Fitting a minibinder to a DjlA N-terminal domain

The surface this binder covers has two main parts. One is the target's N-terminal helix and the loop after it, which offer methionine, leucine and phenylalanine side chains among charged neighbours. The other lies further along the chain, where a helix ends in a short loop leading into acidic residues. The target is a co-chaperone DjlA N-terminal domain-containing protein from unclassified Zetaproteobacteria, and the binder is a helical minibinder of 90 residues.

Target sequence: MLKRLKDLFGANADDFPADEHDIATAVAALMVEVMLMDGRMDDAEHNMIASLLQRRFGLDDDEIQTLIARATRAADKAHDLFQFTSRIIKAYAIEQRSGIIRELWGVAMADGHVDAYEEQVIRRIAELIGVHHKHFIDAKIQARESRHE

Starting binder sequence: SALLAAAEGIVALEQLIAKFKAGEVTMDESIEFLEKRFTHDPRFRRLMRKAIKDFEASGVDDETDEGMELMLRLMLSQVQKLYERVKAQQ

Co-folded model of the target and the binder:
Amino acid sequence: MLKRLKDLFGANADDFPADEHDIATAVAALMVEVMLMDGRMDDAEHNMIASLLQRRFGLDDDEIQTLIARATRAADKAHDLFQFTSRIIKAYAIEQRSGIIRELWGVAMADGHVDAYEEQVIRRIAELIGVHHKHFIDAKIQARESRHE
Amino acid sequence: SALLAAAEGIVALEQLIAKFKAGEVTMDESIEFLEKRFTHDPRFRRLMRKAIKDFEASGVDDETDEGMELMLRLMLSQVQKLYERVKAQQ
């Protein structure tokens, strides 16, 4: 039993599978890129990122802390967004990518204000991952409505 | 939604445990069910890996019905924890 289950779920080593690790880091790095464009991340923004990542990837508190630290380092070292957006294109169908854009809007709205740089970053990400302008706008509206509840 | 996916996972695992205990499915059939149900969603793959690590730590024989039942209950526990985390964030 045990060997078959380990083969099925990628549990033959102590490390997480590299492709799942890279996808989670890429999504988290995009969230961090949205926040770091205007300077330091506040507690509301950090908590929003943590909540979204826990929900999306099923992470516990220790795993989320490690992921956010890794994603912050990856975003700081990145020259452009391509290394992150290319992982998203490979990992998610077009229908699923709108959900990522909605999450990015949620991060940007966490402190109650979205500035022009945050919107421009989210728009560029949407273009790079093939999310049509209509879905980009719908995602913004949906994220705004969720915040007011 | 993540909450719905977790709730559906709980029901699926509860039903599988009941069938296994009743002798309605074999160990091999249970593994095939887990493959079909839980290998395509990264959230569930991660939870199943955690359950497998917990099982290894238990030292229970993995070739017994007792071992298979424990494995399934550890998997259920992980999905239940996801459900509670997501519910608390609403």

Every structure and every effect on binding described here is predicted by computation, not measured. Each trial makes one or more replacements in the current lead, the best binder so far, and is compared with it.

The first trial is L72I, in the binder's fourth helix, where the leucine has no lasting contact with the target. Does binding survive L72I intact?

Prediction: Yes, essentially intact. The isoleucine also stays clear of the target, so the change in branching probably matters little to the interface. The starting design remains the current lead.

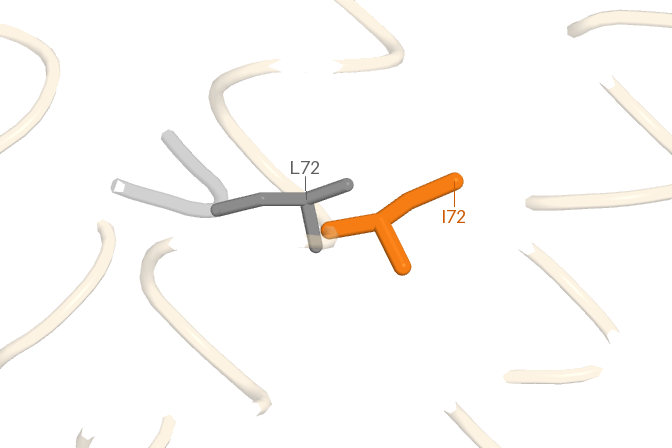
L72I, with no target residue near enough to draw; close-ups show the old side chain in gray, the new one in orange and target residues in blue. The close-ups each come from a single predicted structure, whose polar contacts are dashed; the discussion ignores those that don't recur across predictions.

Binder R46, in the third helix, rests against target F16 and L59. Does the R46Y variant bind the target less well than the current lead?

Prediction: No, about as well. The tyrosine keeps target L59 but loses F16, while binder T39 and P42 pick up target L8 and Y92, respectively. The gains may offset the loss, and the replacement is not kept.

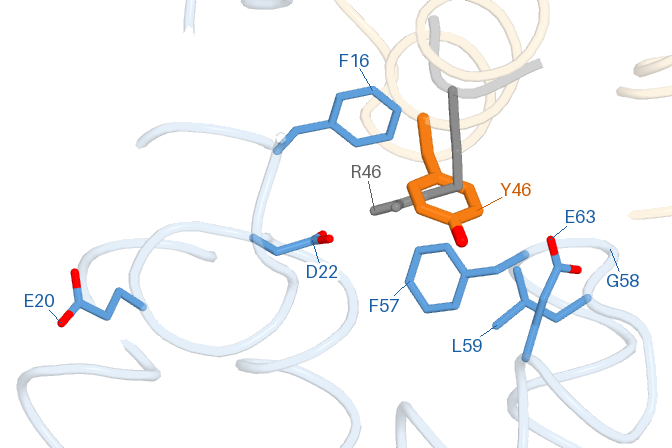
R46Y among target residues including F16, L59 and E63.

The next trial pairs G9A with R46H. Binder G9, in the first helix, has no steady partner on the target, and R46 still lies against target F16 and L59. Can the pair be regarded as beneficial for engagement of the target?

Prediction: Yes, it is beneficial, and both replacements enter the current lead. The histidine keeps both packing partners and adds a hydrogen bond to target E63, although binder M75 loses touch with target L5. The new bond may help, and so may alanine's greater tendency to form a helix, but the trial cannot separate the two.

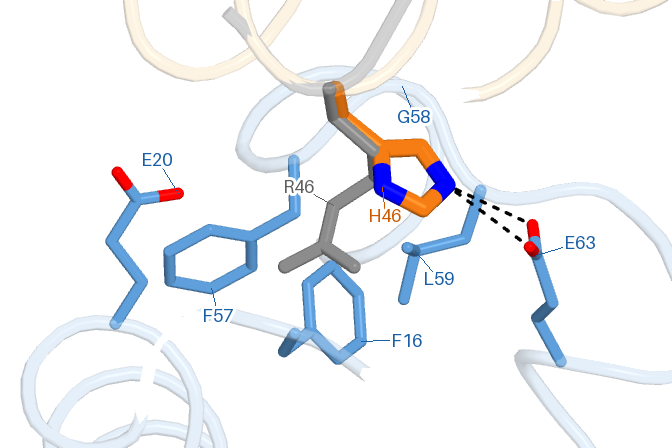
R46H with nearby target residues, including F16, L59 and E63.

Further along the third helix, binder F55 leans on target M1. Does binding come through F55Y intact?

Prediction: Yes, with little change. The tyrosine keeps target M1 and also reaches L2. The aromatic ring common to both side chains probably does most of the work, and the current lead keeps F55.

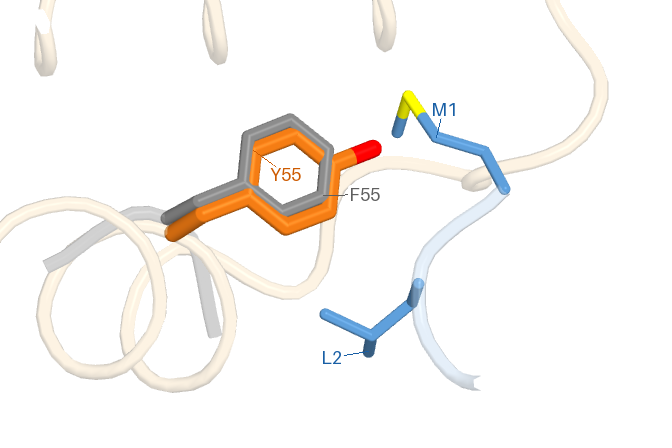
F55Y beside target M1 and L2.

Binder R85, in the fourth helix, hydrogen-bonds to the backbone of target G58 and L59 and lies against D60. Does the R85E variant bind less well than the current lead?

Prediction: Yes, less well. The glutamate trades those contacts for packing and a hydrogen bond with target Q54, and binder Q89 loses its bond to target R55. Glutamate cannot donate hydrogen bonds to backbone carbonyls, and its charge likely suits this acidic stretch poorly. R85 stays.

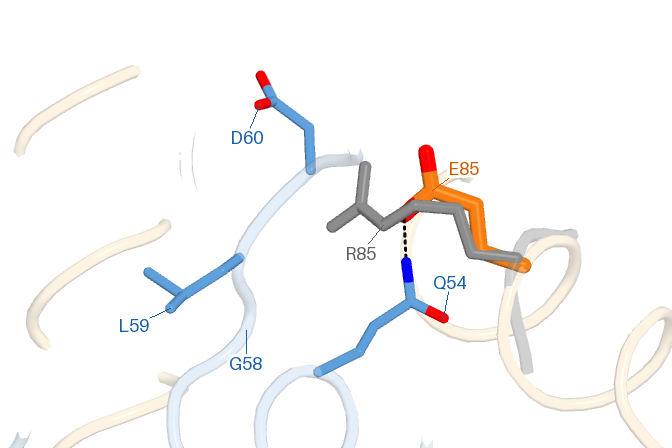
R85E with target Q54, G58, L59 and D60.

In the third helix, binder R49 lies along target F9, G10, A11 and P17, hydrogen-bonds to the F9 backbone and forms a salt bridge with E20. Can R49E be regarded as beneficial for engaging the target?

Prediction: No, it is detrimental. The glutamate only grazes target F9, G10 and A11, and the binder shifts position. Binder M75 regains target L5, but A2 leaves target R55, and R45 loses its links to target L8 and E20. A shorter, negative side chain probably cannot span the loop and is repelled by target E20. R49 stays.

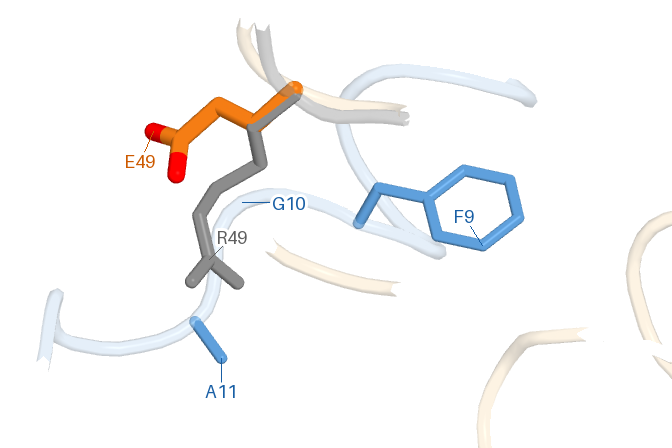
R49E near target F9, G10 and A11, with the old binder superimposed on the new pose.

Near the start of the same helix, binder R43 touches target R56, F57 and G58. Does binding survive R43M intact?

Prediction: Yes, and it improves, so R43M joins the current lead. The methionine sits against target F57, and its backbone hydrogen-bonds to that of target R56. Binder P42, R45 and H46 gain packing against target F57, E20 and E63, respectively, while R85 loses its bond to target L59. A neutral, hydrophobic side chain plausibly suits a spot flanked by a phenylalanine and an arginine better than another positive charge does.

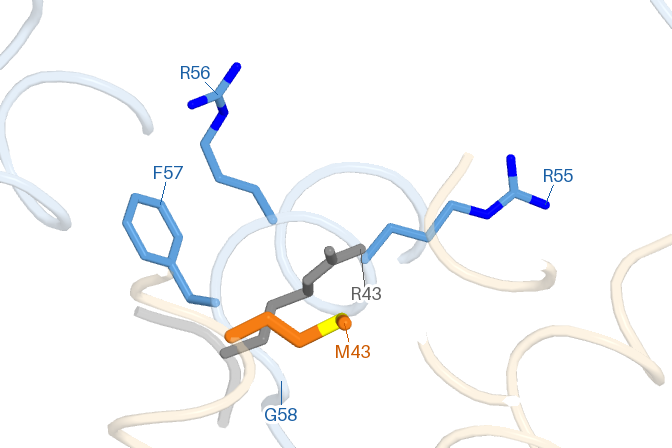
R43M beside target R55, R56, F57 and G58.

Now A2Q and D62M come together. Binder A2, in the first helix, touches target R55, while binder D62, in a loop, hydrogen-bonds to the backbone of target M1 and L2 and rests on L2. Does this variant bind less well than the current lead?

Prediction: Yes, far less well, and neither replacement is kept. The binder cannot be placed on the target with any confidence, so there are no reliable new contacts to explain the loss. Either replacement, or their combination, could be responsible.

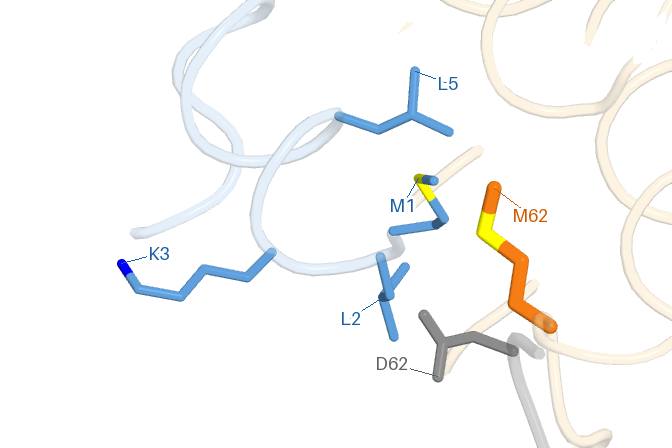
D62M with target M1, L2, K3 and L5.

Binder P42, early in the third helix, contacts only target F57. Can P42M be considered beneficial for engagement of the target?

Prediction: Yes, highly beneficial, and the variant becomes the current lead. The methionine retains target F57 and extends to E20 and I23. Its long, flexible, nonpolar side chain seems to fill space that proline's compact ring cannot reach.

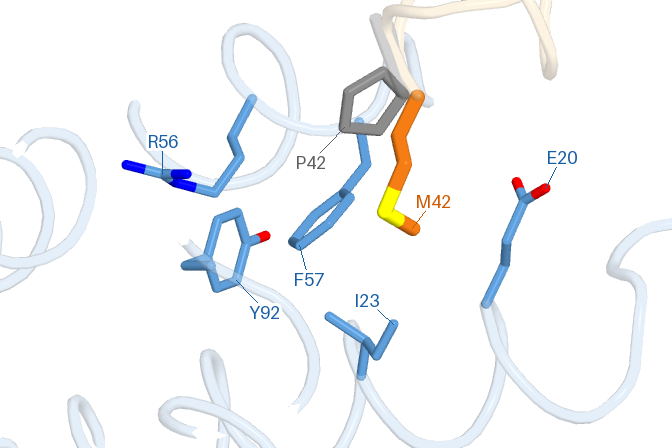
P42M among target E20, I23, R56, F57 and Y92.

The following trial combines L34Y and R45K. Binder L34, in the second helix, just brushes target L5 and F9. Binder R45, in the third, hydrogen-bonds to the backbone of target L8 and F9, lies against F9 and forms a salt bridge with E20. Does binding survive the pair intact?

Prediction: No, it weakens, and the pair is dropped. The tyrosine settles against target L5 and F9, while the lysine keeps the packing and salt bridge but loses the backbone bonds. Other contacts rearrange, with both gains and losses. Lysine may be a poor stand-in for arginine's broad hydrogen-bonding group, though the tyrosine's bulk could also contribute.

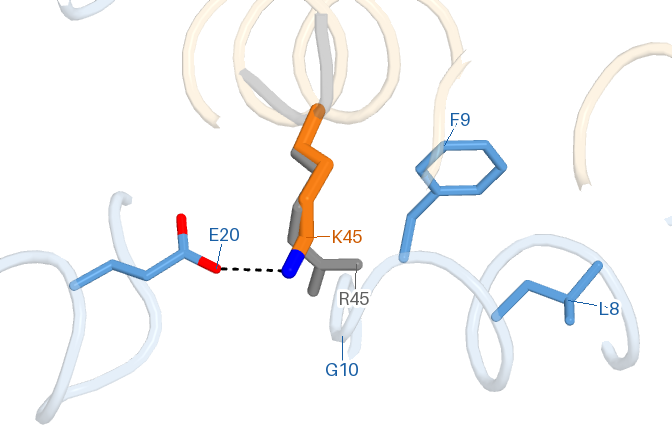
R45K with target L8, F9, G10 and E20.

Binder M42 now nestles among target E20, I23 and F57. Does the M42R variant bind the target less well than the current lead?

Prediction: Yes, much less well, so M42 stays. The arginine forms a salt bridge with target E20, touches F57 and Y92, and hydrogen-bonds to the A91 backbone. However, it gives up target I23, and binder R49 loses its own bridge to E20. The new charge appears to compete for a partner already in use while sacrificing hydrophobic packing.

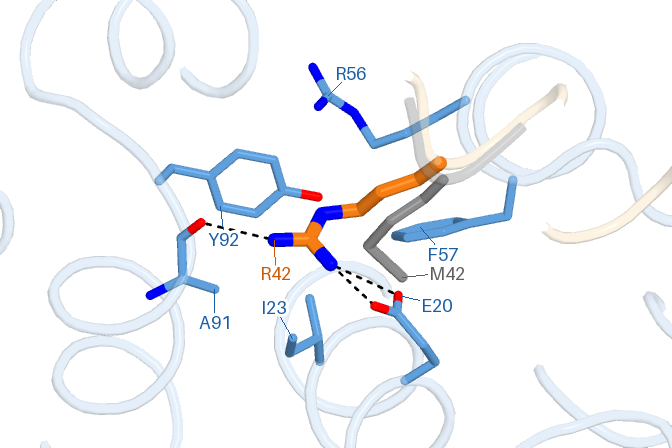
M42R among target residues including E20, I23, F57, A91 and Y92.

Next come K50H and Q89D. Binder K50, in the third helix, forms salt bridges with target D60 and E63. Binder Q89, in the fourth, touches target S51 and hydrogen-bonds to S51, Q54 and R55. Can this pair be regarded as beneficial for binding?

Prediction: No, it is inconsequential, and the current lead stands. The histidine hydrogen-bonds to target E63, and the aspartate scarcely reaches S51 and Q54. Binder M42 gains target Y92, and R85 regains its bond to target L59. Either these gains compensate, or the lost polar contacts contribute little.

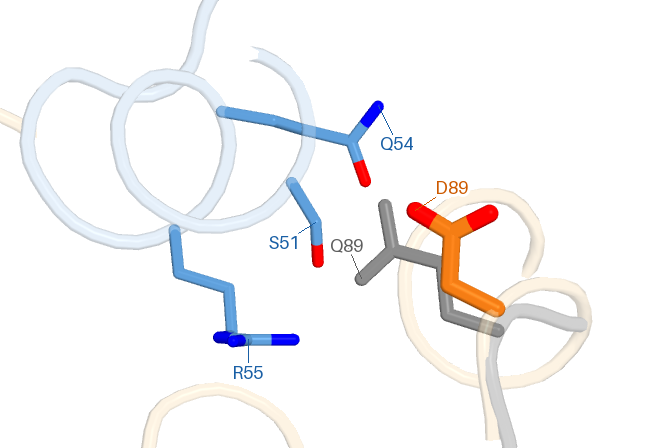
Q89D beside target S51, Q54 and R55.

Binder D62 still reaches from its loop to the backbone of target M1 and L2 and rests on L2. Does binding survive D62G intact?

Prediction: Yes, about intact, although the glycine makes only glancing contact with target M1. The aspartate's contacts therefore look dispensable, which suggests that their loss alone does not explain the outcome of A2Q with D62M. The current lead keeps D62.

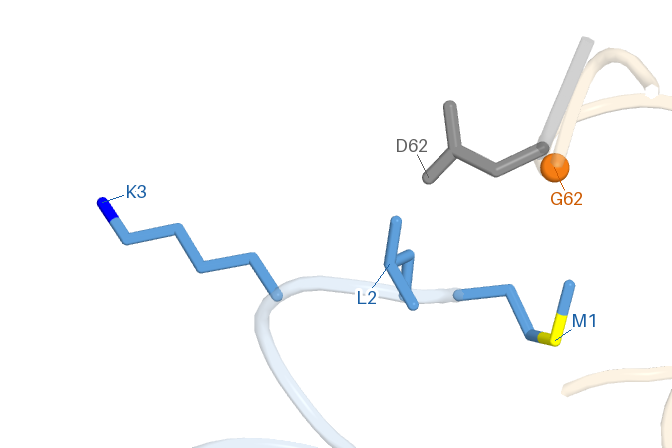
D62G near target M1, L2 and K3.

In the fourth helix, binder L82 lies against target G58. Does the L82Q variant bind less well than the current lead?

Prediction: No, it binds better and becomes the current lead. The glutamine keeps target G58 and adds a hydrogen bond to the backbone of Q54, while binder R85 recovers its bond to target L59. An amide plausibly suits the backbone groups exposed at the end of this target helix.

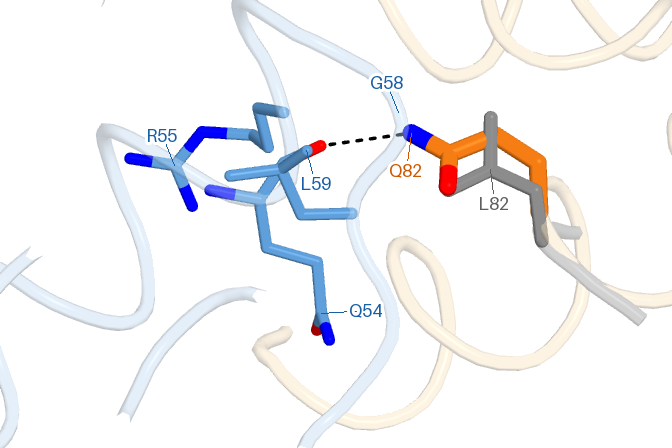
L82Q with target Q54, R55, G58 and L59.

Binder R45 continues to hold the backbone of target L8 and F9, rest on F9 and pair with the charge of E20. Can R45H be counted as beneficial for engagement of the target?

Prediction: No, it is detrimental, and R45 stays. The histidine preserves the backbone bonds and packing, but the salt bridge becomes a hydrogen bond. Binder H46 and R49 also lose packing against target E63 and F9, respectively, while M75 regains target L5. Together with the lysine trial, this suggests that arginine is valuable for supplying charge and backbone bonds at once.

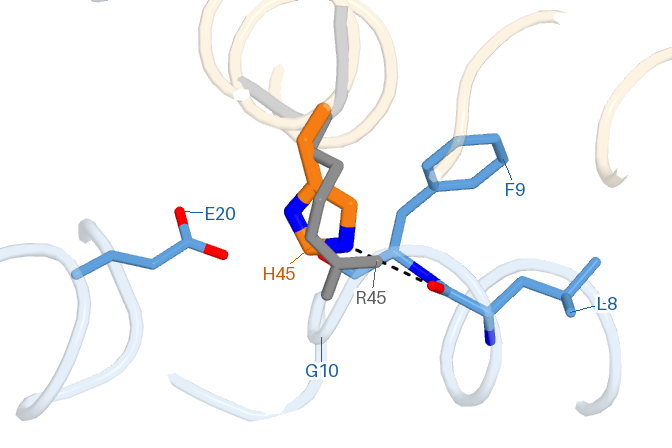
R45H beside target L8, F9, G10 and E20.

Another trial concerns binder M42, with its contacts to target E20, I23 and F57. Does binding come through M42E intact?

Prediction: No, it weakens, and M42 is retained. The glutamate touches target F57 and Y92 but not I23. Binder R45 loses its salt bridge to target E20, and R49 loses target D15 and P17. As with arginine here, a charge seems to cost hydrophobic contact and disturb the network around target E20.

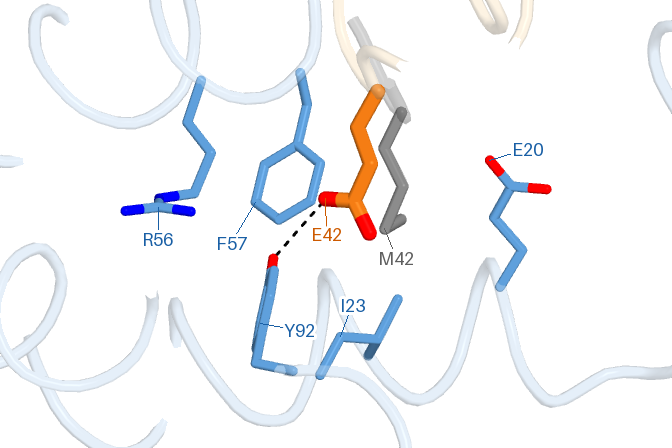
M42E among target E20, I23, R56, F57 and Y92.

Binder Q82 hydrogen-bonds to the backbone of target Q54 and touches G58. Does the Q82F variant bind the target less well than the current lead?

Prediction: No, about as well, and Q82 remains. The phenylalanine loses the hydrogen bond but lies against target R55 as well as G58. The position seems to benefit from an extra hold on this helix end, whether through a polar bond or broader packing.

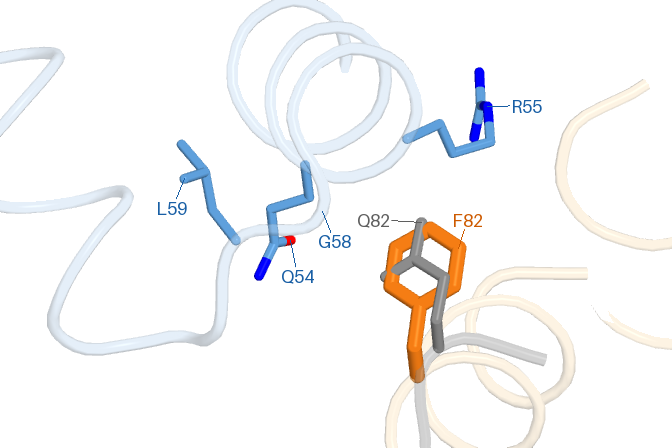
Q82F with target Q54, R55, G58 and L59.

Consider I52F together with M68Y. Binder I52, in the third helix, fits among target L5, K6, F9 and A11, and binder M68, in the fourth, touches target M1. Can the pair be regarded as beneficial for engaging the target?

Prediction: No, it is strongly detrimental, and neither replacement is kept. The phenylalanine exchanges target A11 for L2, and the tyrosine stays on M1. Other binder residues gain contact with target L5 and F9, but binder A2, I31 and T39 lose target R55, M1 and L8, respectively. The added bulk may distort a close fit, though neither ring can be blamed alone.

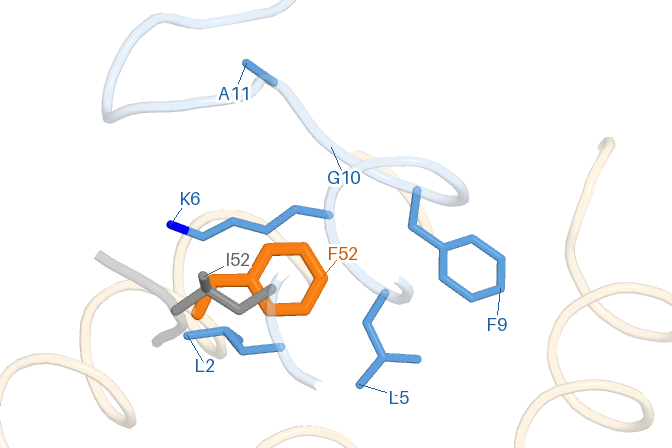
I52F among target L2, L5, K6, F9, G10 and A11.

The best design overall carries G9A, P42M, R43M, R46H and L82Q. It is predicted to bind far better than the starting design, and its interface is modelled with confidence.

Final binder sequence: SALLAAAEAIVALEQLIAKFKAGEVTMDESIEFLEKRFTHDMMFRHLMRKAIKDFEASGVDDETDEGMELMLRLMLSQVQKQYERVKAQQ

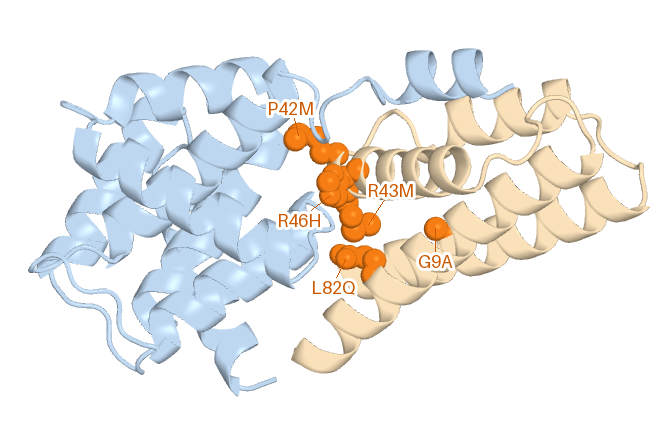
The final complex, with the target in pale blue, the binder in pale orange and the side chains that differ from the start as orange spheres.

The predictions favor a binder whose third helix carries the interface. They favor methionine at binder position 42, reaching target I23 and F57, and methionine at 43 beside target F57. Arginines at 45 and 49 tie the target's backbone around F9 to its E20, and isoleucine at 52 fits against its N-terminal helix. Histidine at 46 is favored in company with alanine at 9. On the binder's fourth helix, arginine at 85 suits the loop around target L59 and D60, while position 82 accepts glutamine or phenylalanine.

Binder positions 50, 55, 62, 72 and 89 each tolerate at least one alternative. The predictions argue against either charge at 42, glutamate at 49 or 85, and histidine at 45. They also disfavor the pairs L34Y with R45K, A2Q with D62M, and I52F with M68Y. On this surface, they favor new contacts that leave the arginine network around target F9 and E20 in place.